# Designing a nanobody against a Lutimonas lipocalin family protein

Target, a lipocalin family protein from Lutimonas: MKKIKYMLIMFVALTTAVSCTDDGTDDVNPIIGTWVLSESAEGIEISLEATFHENNKGTMVATVSFAGESASENSSFSWSTEGDQLTMTMEGETEVSTYLIVGNKLTITDDEGEITVLTRA

Starting nanobody, numbered sequentially along the chain: QVQLQESGGGLVQAGGSLRLSCAASGHIDSILIVGWFRQAPGKEREFVGAISWRGGSTSYADSVKDRFTISRDNAKNTVYLEMNNLKPEDTAVYYCAALSFNPFRLLRSDLYDYWGQGTQVTVSS

Backbone model:
């Protein structure tokens, strides 16, 4: 058991394939939909559900459970993508991350190099 | 933002007792859980125990469960770690940490958002 830190940190081997621009046969942004993350450590359970809507709006539901108590919060955000960059704005705070979608996994890498992996619901 | 400040560390003989304090300030209404951690020289930081901020429910690491007690004084926004029957192996820097409900930080997979500076506990034999 890790003693202090329970964040999901994945070393993604950097196998960069230079992606060419799509020919426009798929107009639906693949980030649209609902993505989930669950984590537990030290008696704490966290679940996160992020939904990206077609109108560049989103909703996030986070639930934290501990010792038989739980709390949930709903948040609204706006988002946009440009290349491999994801911009999210929530409560007046804006963050820019690198994102990658492979199959049912959404990987988000923040500006400090921290990696979060969500699964398509 | 939440700020945390530990106090109450010091030198104590084996078998003795000590109470640490973790004073919280800032946006304290956002706090969900306060945890205590410790780090001995040359070792990784390890979990000691935690308390839910509003409900007061607690959970402890097995190594300290019968000896340590966590409580909260709502009026002072302070969490305490009461350590009894102390052993030399309890020697460490003790940290308090807060998990708050911040969706951006939860998305970053950080369990605890805010950390104190630490207070030294030394248990002599």
């Amino acid at each position: 058991m890790k003693k202090i830190k329970y964040m999901l940190i994945m070393f993604v081997a950097l196998t960069t394939a230079v992606s060419c621009t799509d020919d426009g046969t798929d107009d639906v942004n693949p980030i649209i939909g609902t993505w989930v993350l669950s984590e537990s450590a030290e008696g704490i359970e966290i679940s996160l559900e992020a939904t990206f809507h077609e109108n560049n709006k989103g909703t996030m539901v986070a639930t934290v459970s501990f010792a038989g108590e739980s709390a949930s919060e709903n948040s609204s955000f706006s988002w946009s993508t440009e290349g491999d960059q994801l911009t999210m704005t929530m409560e007046g705070e804006t963050e820019v991350s690198t994102y990658l979608i492979v199959g049912n996994k959404l990987t988000i890498t923040d500006d400090e190099g921290e990696i979060t992996v969500l699964t398509r619901a | 933002q939440v700020q945390l400040q530990e106090s109450g560390g010091g030198l104590v003989q084996a078998g003795g007792s000590l109470r640490l304090s973790c004073a919280a300030s800032g946006h304290i209404d956002s706090i969900l859980i306060v945890g205590w951690f410790r780090q001995a020289p040359g070792k990784e930081r390890e979990f000691v125990g935690a308390i839910s901020w509003r409900g007061g429910s607690t959970s402890y690491a097995d190594s300290v469960k019968d000896r340590f007690t966590i409580s909260r004084d709502n009026a002072k926004n302070t969490v305490y770690l009461e350590m009894n029957n102390l052993k030399p192996e309890d020697t460490a820097v003790y940290y308090c940490a807060a998990l708050s409900f911040n969706p951006f930080r939860l998305l970053r997979s950080d369990l605890y958002d805010y950390w104190g500076q630490g207070t030294q506990v030394t248990v002599s034999s």

All structures and binding effects here are computed, so experiments might show something different.

## Candidate 1

Q: What happens when the binder's CDR3 takes Phe104 to Trp and Ser109 to Gly?

A: Predicted affinity rises, and both replacements are kept. Like Phe, Trp104 rests against target Met88, Met90, Glu93 and Glu95. It gives up Thr89 but hydrogen-bonds to the Met90 backbone, which Phe's ring cannot do and which may explain the gain. Position 109 loses only a marginal contact.

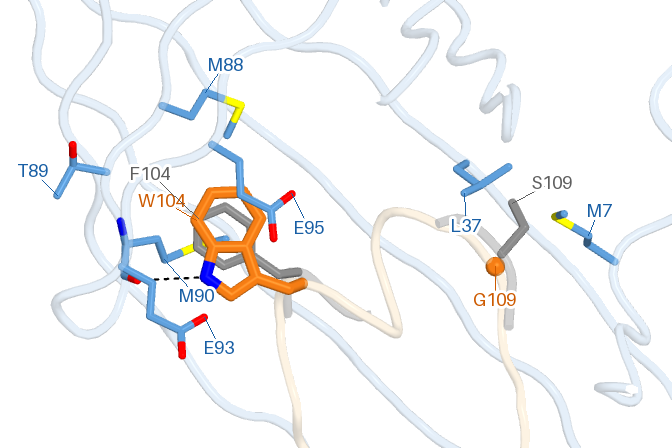
Phe104 to Trp and Ser109 to Gly with target Met88, Met90 and Glu95, old side chains in gray, new in orange and target residues in blue. These views use one predicted model apiece and draw its polar contacts as dashes; the discussion ignores those that don't recur across predictions.

## Candidate 2

Q: What about Ser52 to Asp and Gly56 to Gln in CDR2, with Tyr112 to Arg in CDR3?

A: Predicted binding is far weaker, and no reliable complex emerges. Binder Ser52 normally hydrogen-bonds to target Glu69, which Asp might repel, while Arg112 may be a poor partner for the target's nonpolar Ile44.

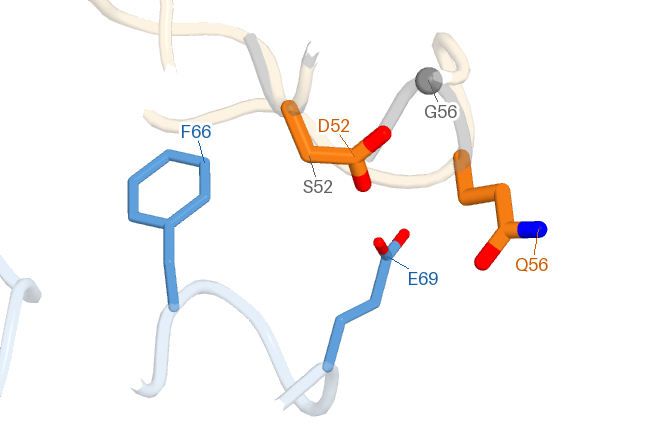
Ser52 to Asp and Gly56 to Gln, overlaid on the earlier pose, with target Phe66 and Glu69.

## Candidate 3

Q: How do Leu99 to Met and Leu111 to Phe, both in CDR3, fare?

A: The pair is predicted to strengthen binding and joins the best design so far. Met99 adds target Ile46 to its contacts with Ile44 and Val64. Phe111 extends from Ile46 alone to Glu39, Ser40, Ala41 and Ile44. Both plausibly cover this largely nonpolar strand surface more fully.

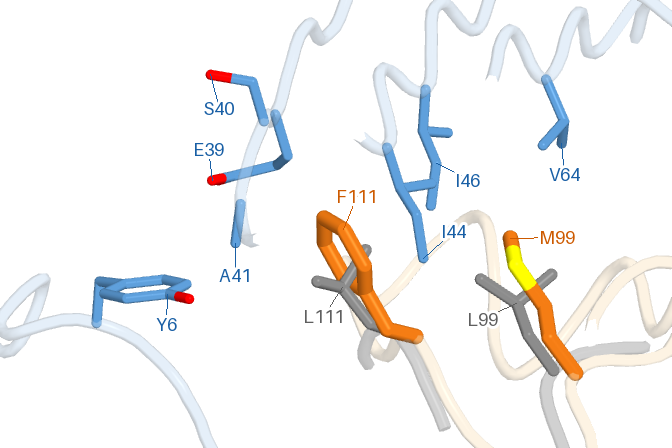
Leu99 to Met and Leu111 to Phe with target Ala41, Ile44, Ile46 and Val64.

## Candidate 4

Q: What follows from Ile33 to Val in CDR1 and Gly109 to Ser in CDR3?

A: Predicted affinity falls. The shorter Val33 keeps target Phe66 but no longer reaches Ile44, a possible cause. Ser109 meets target Glu39, while binder Arg108 loses a backbone hydrogen bond to target Lys5.

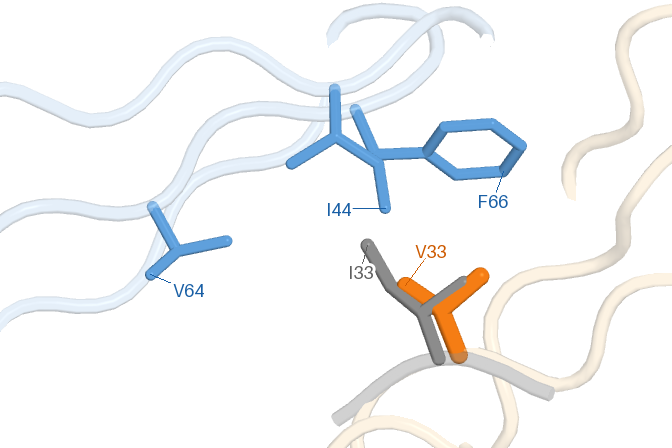
Ile33 to Val with target Ile44, Val64 and Phe66.

## Candidate 5

Q: How does CDR1 respond to Asp29 to Ser and Leu32 to Ile?

A: Predicted affinity is about the same, and neither is kept. Position 29 has no lasting target contact either way, and Ile32 sits against target Val64 just as Leu does.

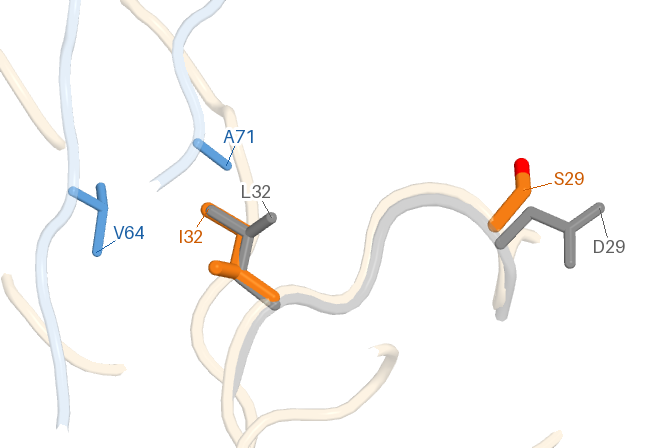
Leu32 to Ile and Asp29 to Ser with target Val64 and Ala71.

## Candidate 6

Q: What comes of Ser57 to Arg in CDR2, with Met99 to Ile and Leu106 to Phe in CDR3?

A: Predicted binding holds roughly level, so the best design so far stands. Phe106 adds target Leu48, Ala62 and Val64, but Ile99 loses Ile46 and Val64. Arg57 trades a hydrogen bond with target Glu69 for one with the Ala67 backbone. Gains and losses may cancel.

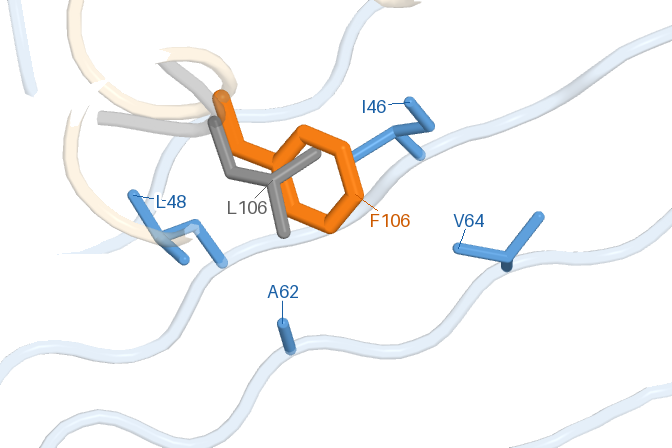
Leu106 to Phe with target Ile46, Leu48, Ala62 and Val64.

## Candidate 7

Q: What if CDR3 takes Asp110 to Lys, Phe111 to Tyr and Tyr112 to Leu?

A: Predicted affinity is much lower. Lys110 forms a salt bridge with target Glu114, but Tyr111 retains only Ile46, and Leu112 lets go of Ile44. The lost ring packing probably outweighs the new charge pair.

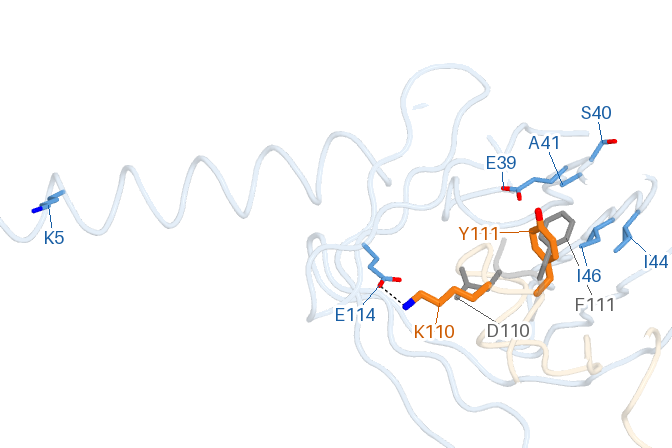
Phe111 to Tyr and Asp110 to Lys with target Ile44, Ile46 and Glu114.

## Candidate 8

Q: How does Ser57 to Arg in CDR2 combine with Leu106 to Val and Tyr112 to His in CDR3?

A: This candidate is far inferior by the score, and its placement is uncertain. Arg57 is tolerated in candidate 6, so suspicion falls on the smaller Val106 and more polar His112, which replace the partners of target Ile46 and Ile44.

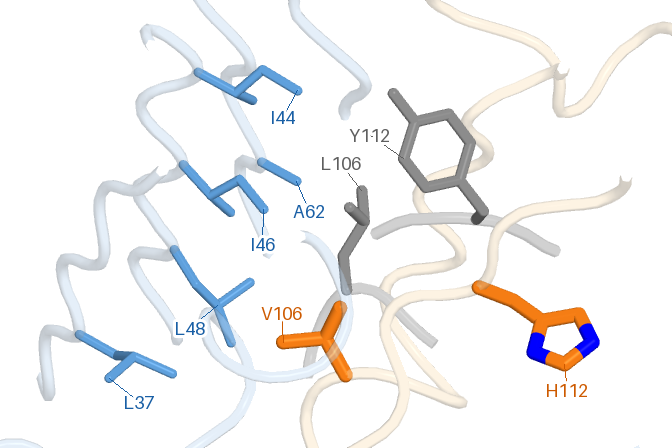
Leu106 to Val and Tyr112 to His with target Ile44, Ile46 and Leu48.

## Candidate 9

Q: What do Ser59 to Ala in CDR2 and Leu107 to Phe in CDR3 do?

A: They are predicted to weaken binding. Ala59 still meets target Phe66, and Phe107 keeps Leu48 and Met60 while adding Met88, Ile108 and Leu118. The contacts do not explain the decline, and touching more residues need not mean fitting better.

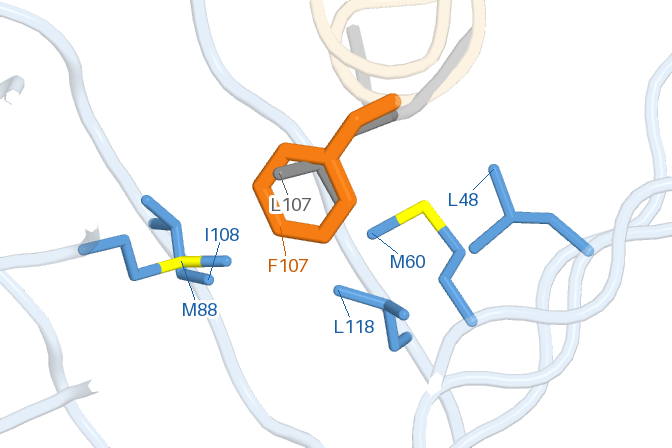
Leu107 to Phe with target Leu48, Met60, Met88, Ile108 and Leu118.

## Candidate 10

Q: What about Leu107 to Val with Asp113 to Gly in CDR3?

A: Predicted affinity falls sharply. Val107 loses target Met60 and gains Thr116, including a backbone hydrogen bond, while binder Trp104 loses its bond to target Met90. The shorter side chain may reseat the loop, although Gly113, which makes no stable contact, could also loosen it.

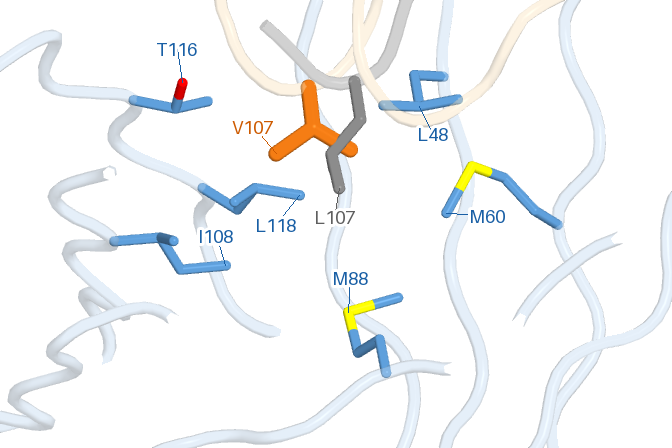
Leu107 to Val with target Leu48, Met60 and Thr116.

## Candidate 11

Q: How does CDR2 respond to Ala50 to Trp and Gly55 to Asn?

A: Predicted binding is much weaker. Trp50 reaches beyond target Phe66 to Ile44, Ala67 and the Glu42 backbone, and Asn55 hydrogen-bonds to Glu69. However, binder Ser57 loses its bond to target Glu69 and binder Ser59 leaves Phe66, suggesting that the added bulk displaces the neighbours.

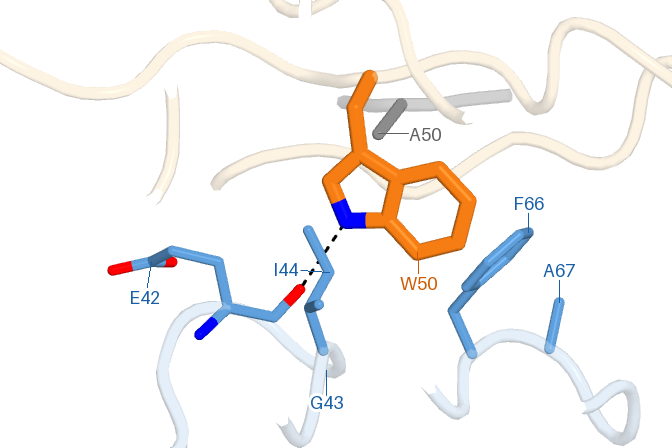
Ala50 to Trp with target Glu42, Ile44, Phe66 and Ala67.

## Candidate 12

Q: What follows from Met99 to Arg, Asp110 to Val and Tyr112 to Phe in CDR3?

A: Predicted affinity drops steeply. Arg99 keeps target Ile46 but loses Ile44 and Val64, and a charge on this nonpolar patch is probably costly. Val110 gives up contact with target Lys3, while Phe112 stays on Ile44.

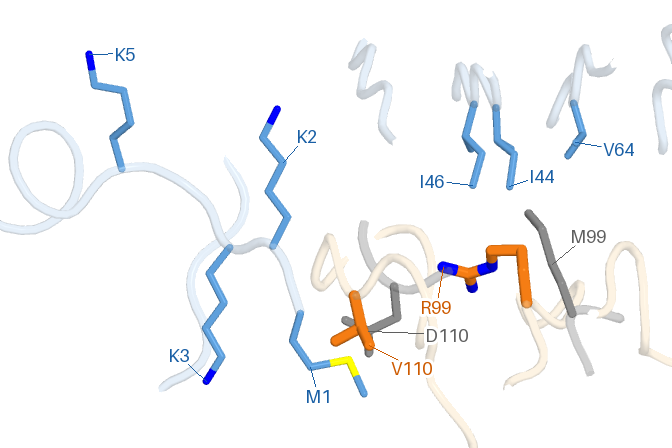
Met99 to Arg and Asp110 to Val with target Lys3, Ile44, Ile46 and Val64.

## Candidate 13

Q: What happens with Leu32 to Ile in CDR1 and Asp110 to Val in CDR3?

A: Predicted affinity is higher, and both carry forward. Ile32 stays on target Val64, and Val110 has no lasting contact. Elsewhere, binder Ser57 gains a backbone hydrogen bond with target Glu69, and binder Leu107 meets target Thr116. Since candidate 5 includes Ile32 without benefit, shedding a negative charge against this acidic target may be what helps.

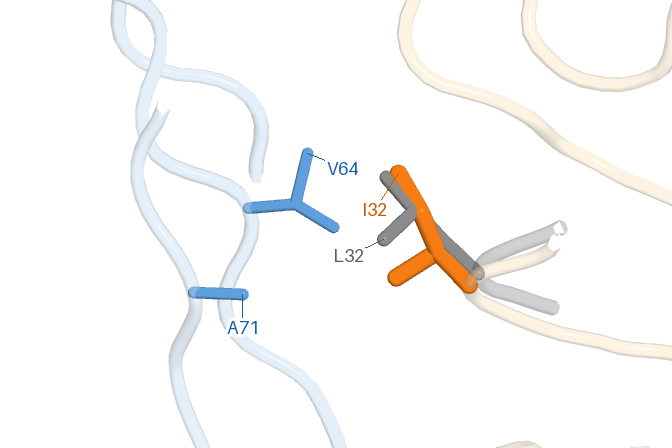
Leu32 to Ile with target Val64 and Ala71.

## Candidate 14

Q: How do Met99 to Arg and Tyr112 to Phe fare in this version of CDR3?

A: They are predicted to weaken binding greatly. Arg99 again loses target Ile44, while Phe112 preserves that contact. The charge at 99 is the likelier cause, though Tyr112's lost hydroxyl may also matter.

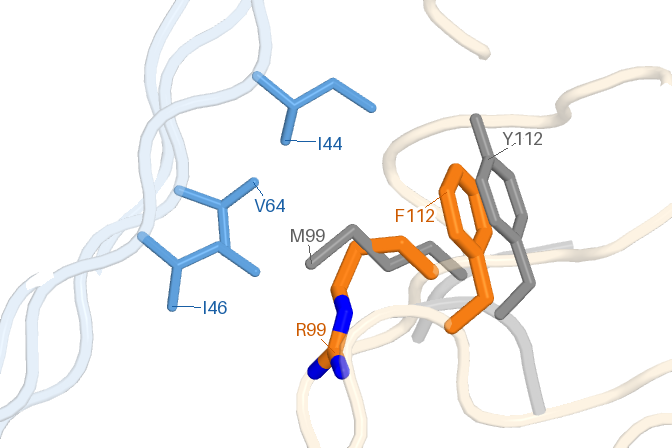
Met99 to Arg and Tyr112 to Phe with target Ile44, Ile46 and Val64.

## Candidate 15

Q: What comes of Gly56 to Glu in CDR2 and Trp104 to Tyr in CDR3?

A: The result is far inferior by the score. Tyr104 hydrogen-bonds to target Glu95 but abandons Met88, Met90 and Glu93, probably a poor trade. Glu56 only grazes target Glu69, but may repel it.

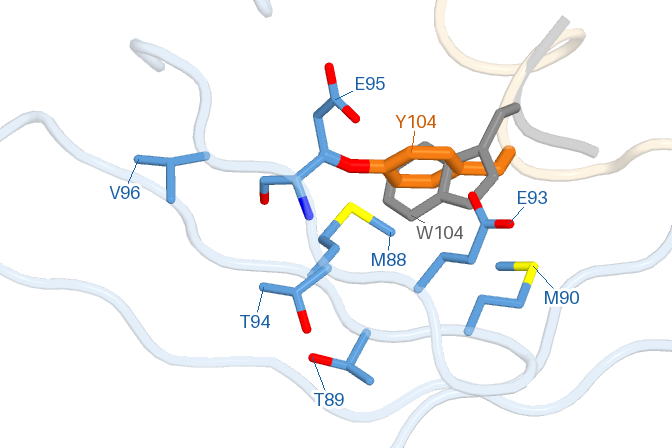
Trp104 to Tyr with target Met88, Met90, Glu93 and Glu95.

## Candidate 16

Q: What about Ile51 to Met in CDR2, with Leu106 to Met and Arg108 to Lys in CDR3?

A: Predicted binding is stronger, and all three are kept. The flexible Met106 reaches target Leu48 as well as Ile46, a plausible but unproven source of the gain. Lys108 preserves the salt bridges to target Glu95 and Asp110, and position 51 still only brushes Phe66.

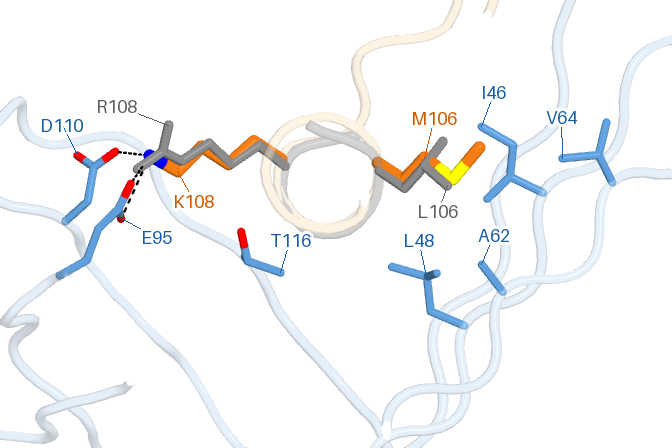
Leu106 to Met and Arg108 to Lys with target Ile46, Leu48, Glu95 and Asp110.

## Candidate 17

Q: What do Gly56 to Asn in CDR2, and Met106 to Tyr and Leu107 to Ile in CDR3, do?

A: Predicted affinity is far lower. Tyr106 trades target Leu48 for Ala62 and Val64, and Ile107 trades Leu48 and Leu118 for Met60, so uncovering Leu48 may be costly. Asn56 hardly meets target Glu69, and binder Ser57 loses its backbone bond to that residue.

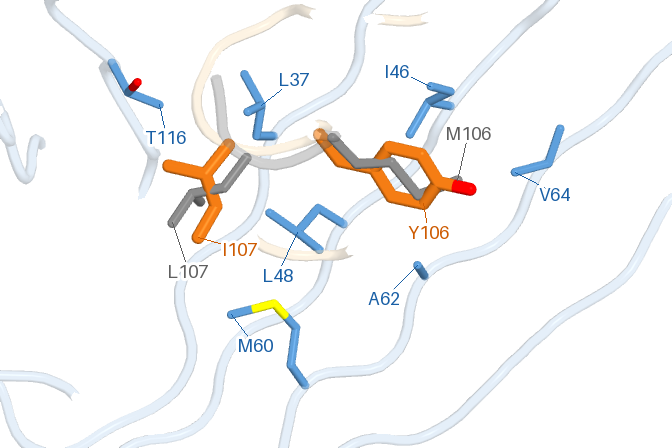
Met106 to Tyr and Leu107 to Ile with target Ile46, Leu48, Met60 and Val64.

## The final design

Candidate 16 is the overall best, combining the replacements from candidates 1, 3, 13 and 16. Its interface is confidently modelled, and its predicted binding is far stronger than the starting nanobody's.

Final sequence: QVQLQESGGGLVQAGGSLRLSCAASGHIDSIIIVGWFRQAPGKEREFVGAMSWRGGSTSYADSVKDRFTISRDNAKNTVYLEMNNLKPEDTAVYYCAAMSFNPWRMLKGVFYDYWGQGTQVTVSS

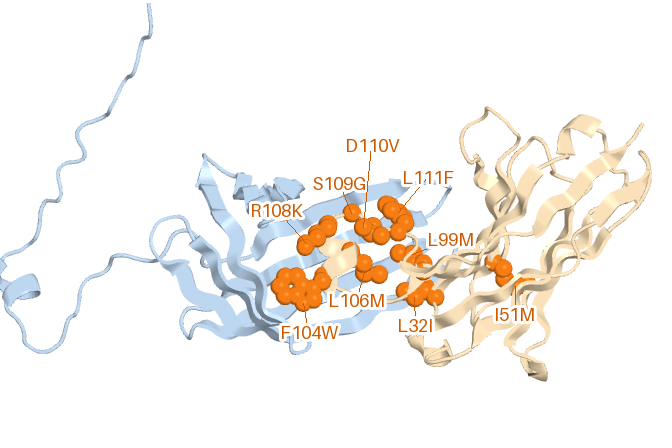
The final complex, with the target in pale blue, the binder in pale orange and side chains that differ from the start as orange spheres.

## What this target wants from a binder

The predictions favor broad nonpolar cover of target Ile44, Ile46, Leu48 and Val64, supplied by binder Ile33, Met99, Met106, Leu107, Phe111 and Tyr112. Binder Phe101 lies across target Ala62, Val64 and Ala71 to Glu73. Binder position 104 suits Trp, which both packs against target Met90 and bonds to its backbone.

Around target Phe66 and Glu69, the predictions favor small binder residues: Ala50, Gly56, Ser59 and the hydrogen-bonding Ser52 and Ser57. A positive side chain at binder 108 pairs with target Glu95 and Asp110.

Replacements came in groups, so the cautions are inferences. The predictions argue against charge at binder 99, acids near target Glu69, bulk at binder 50, a shorter side chain at binder 33, and replacing binder Leu107 or Tyr112.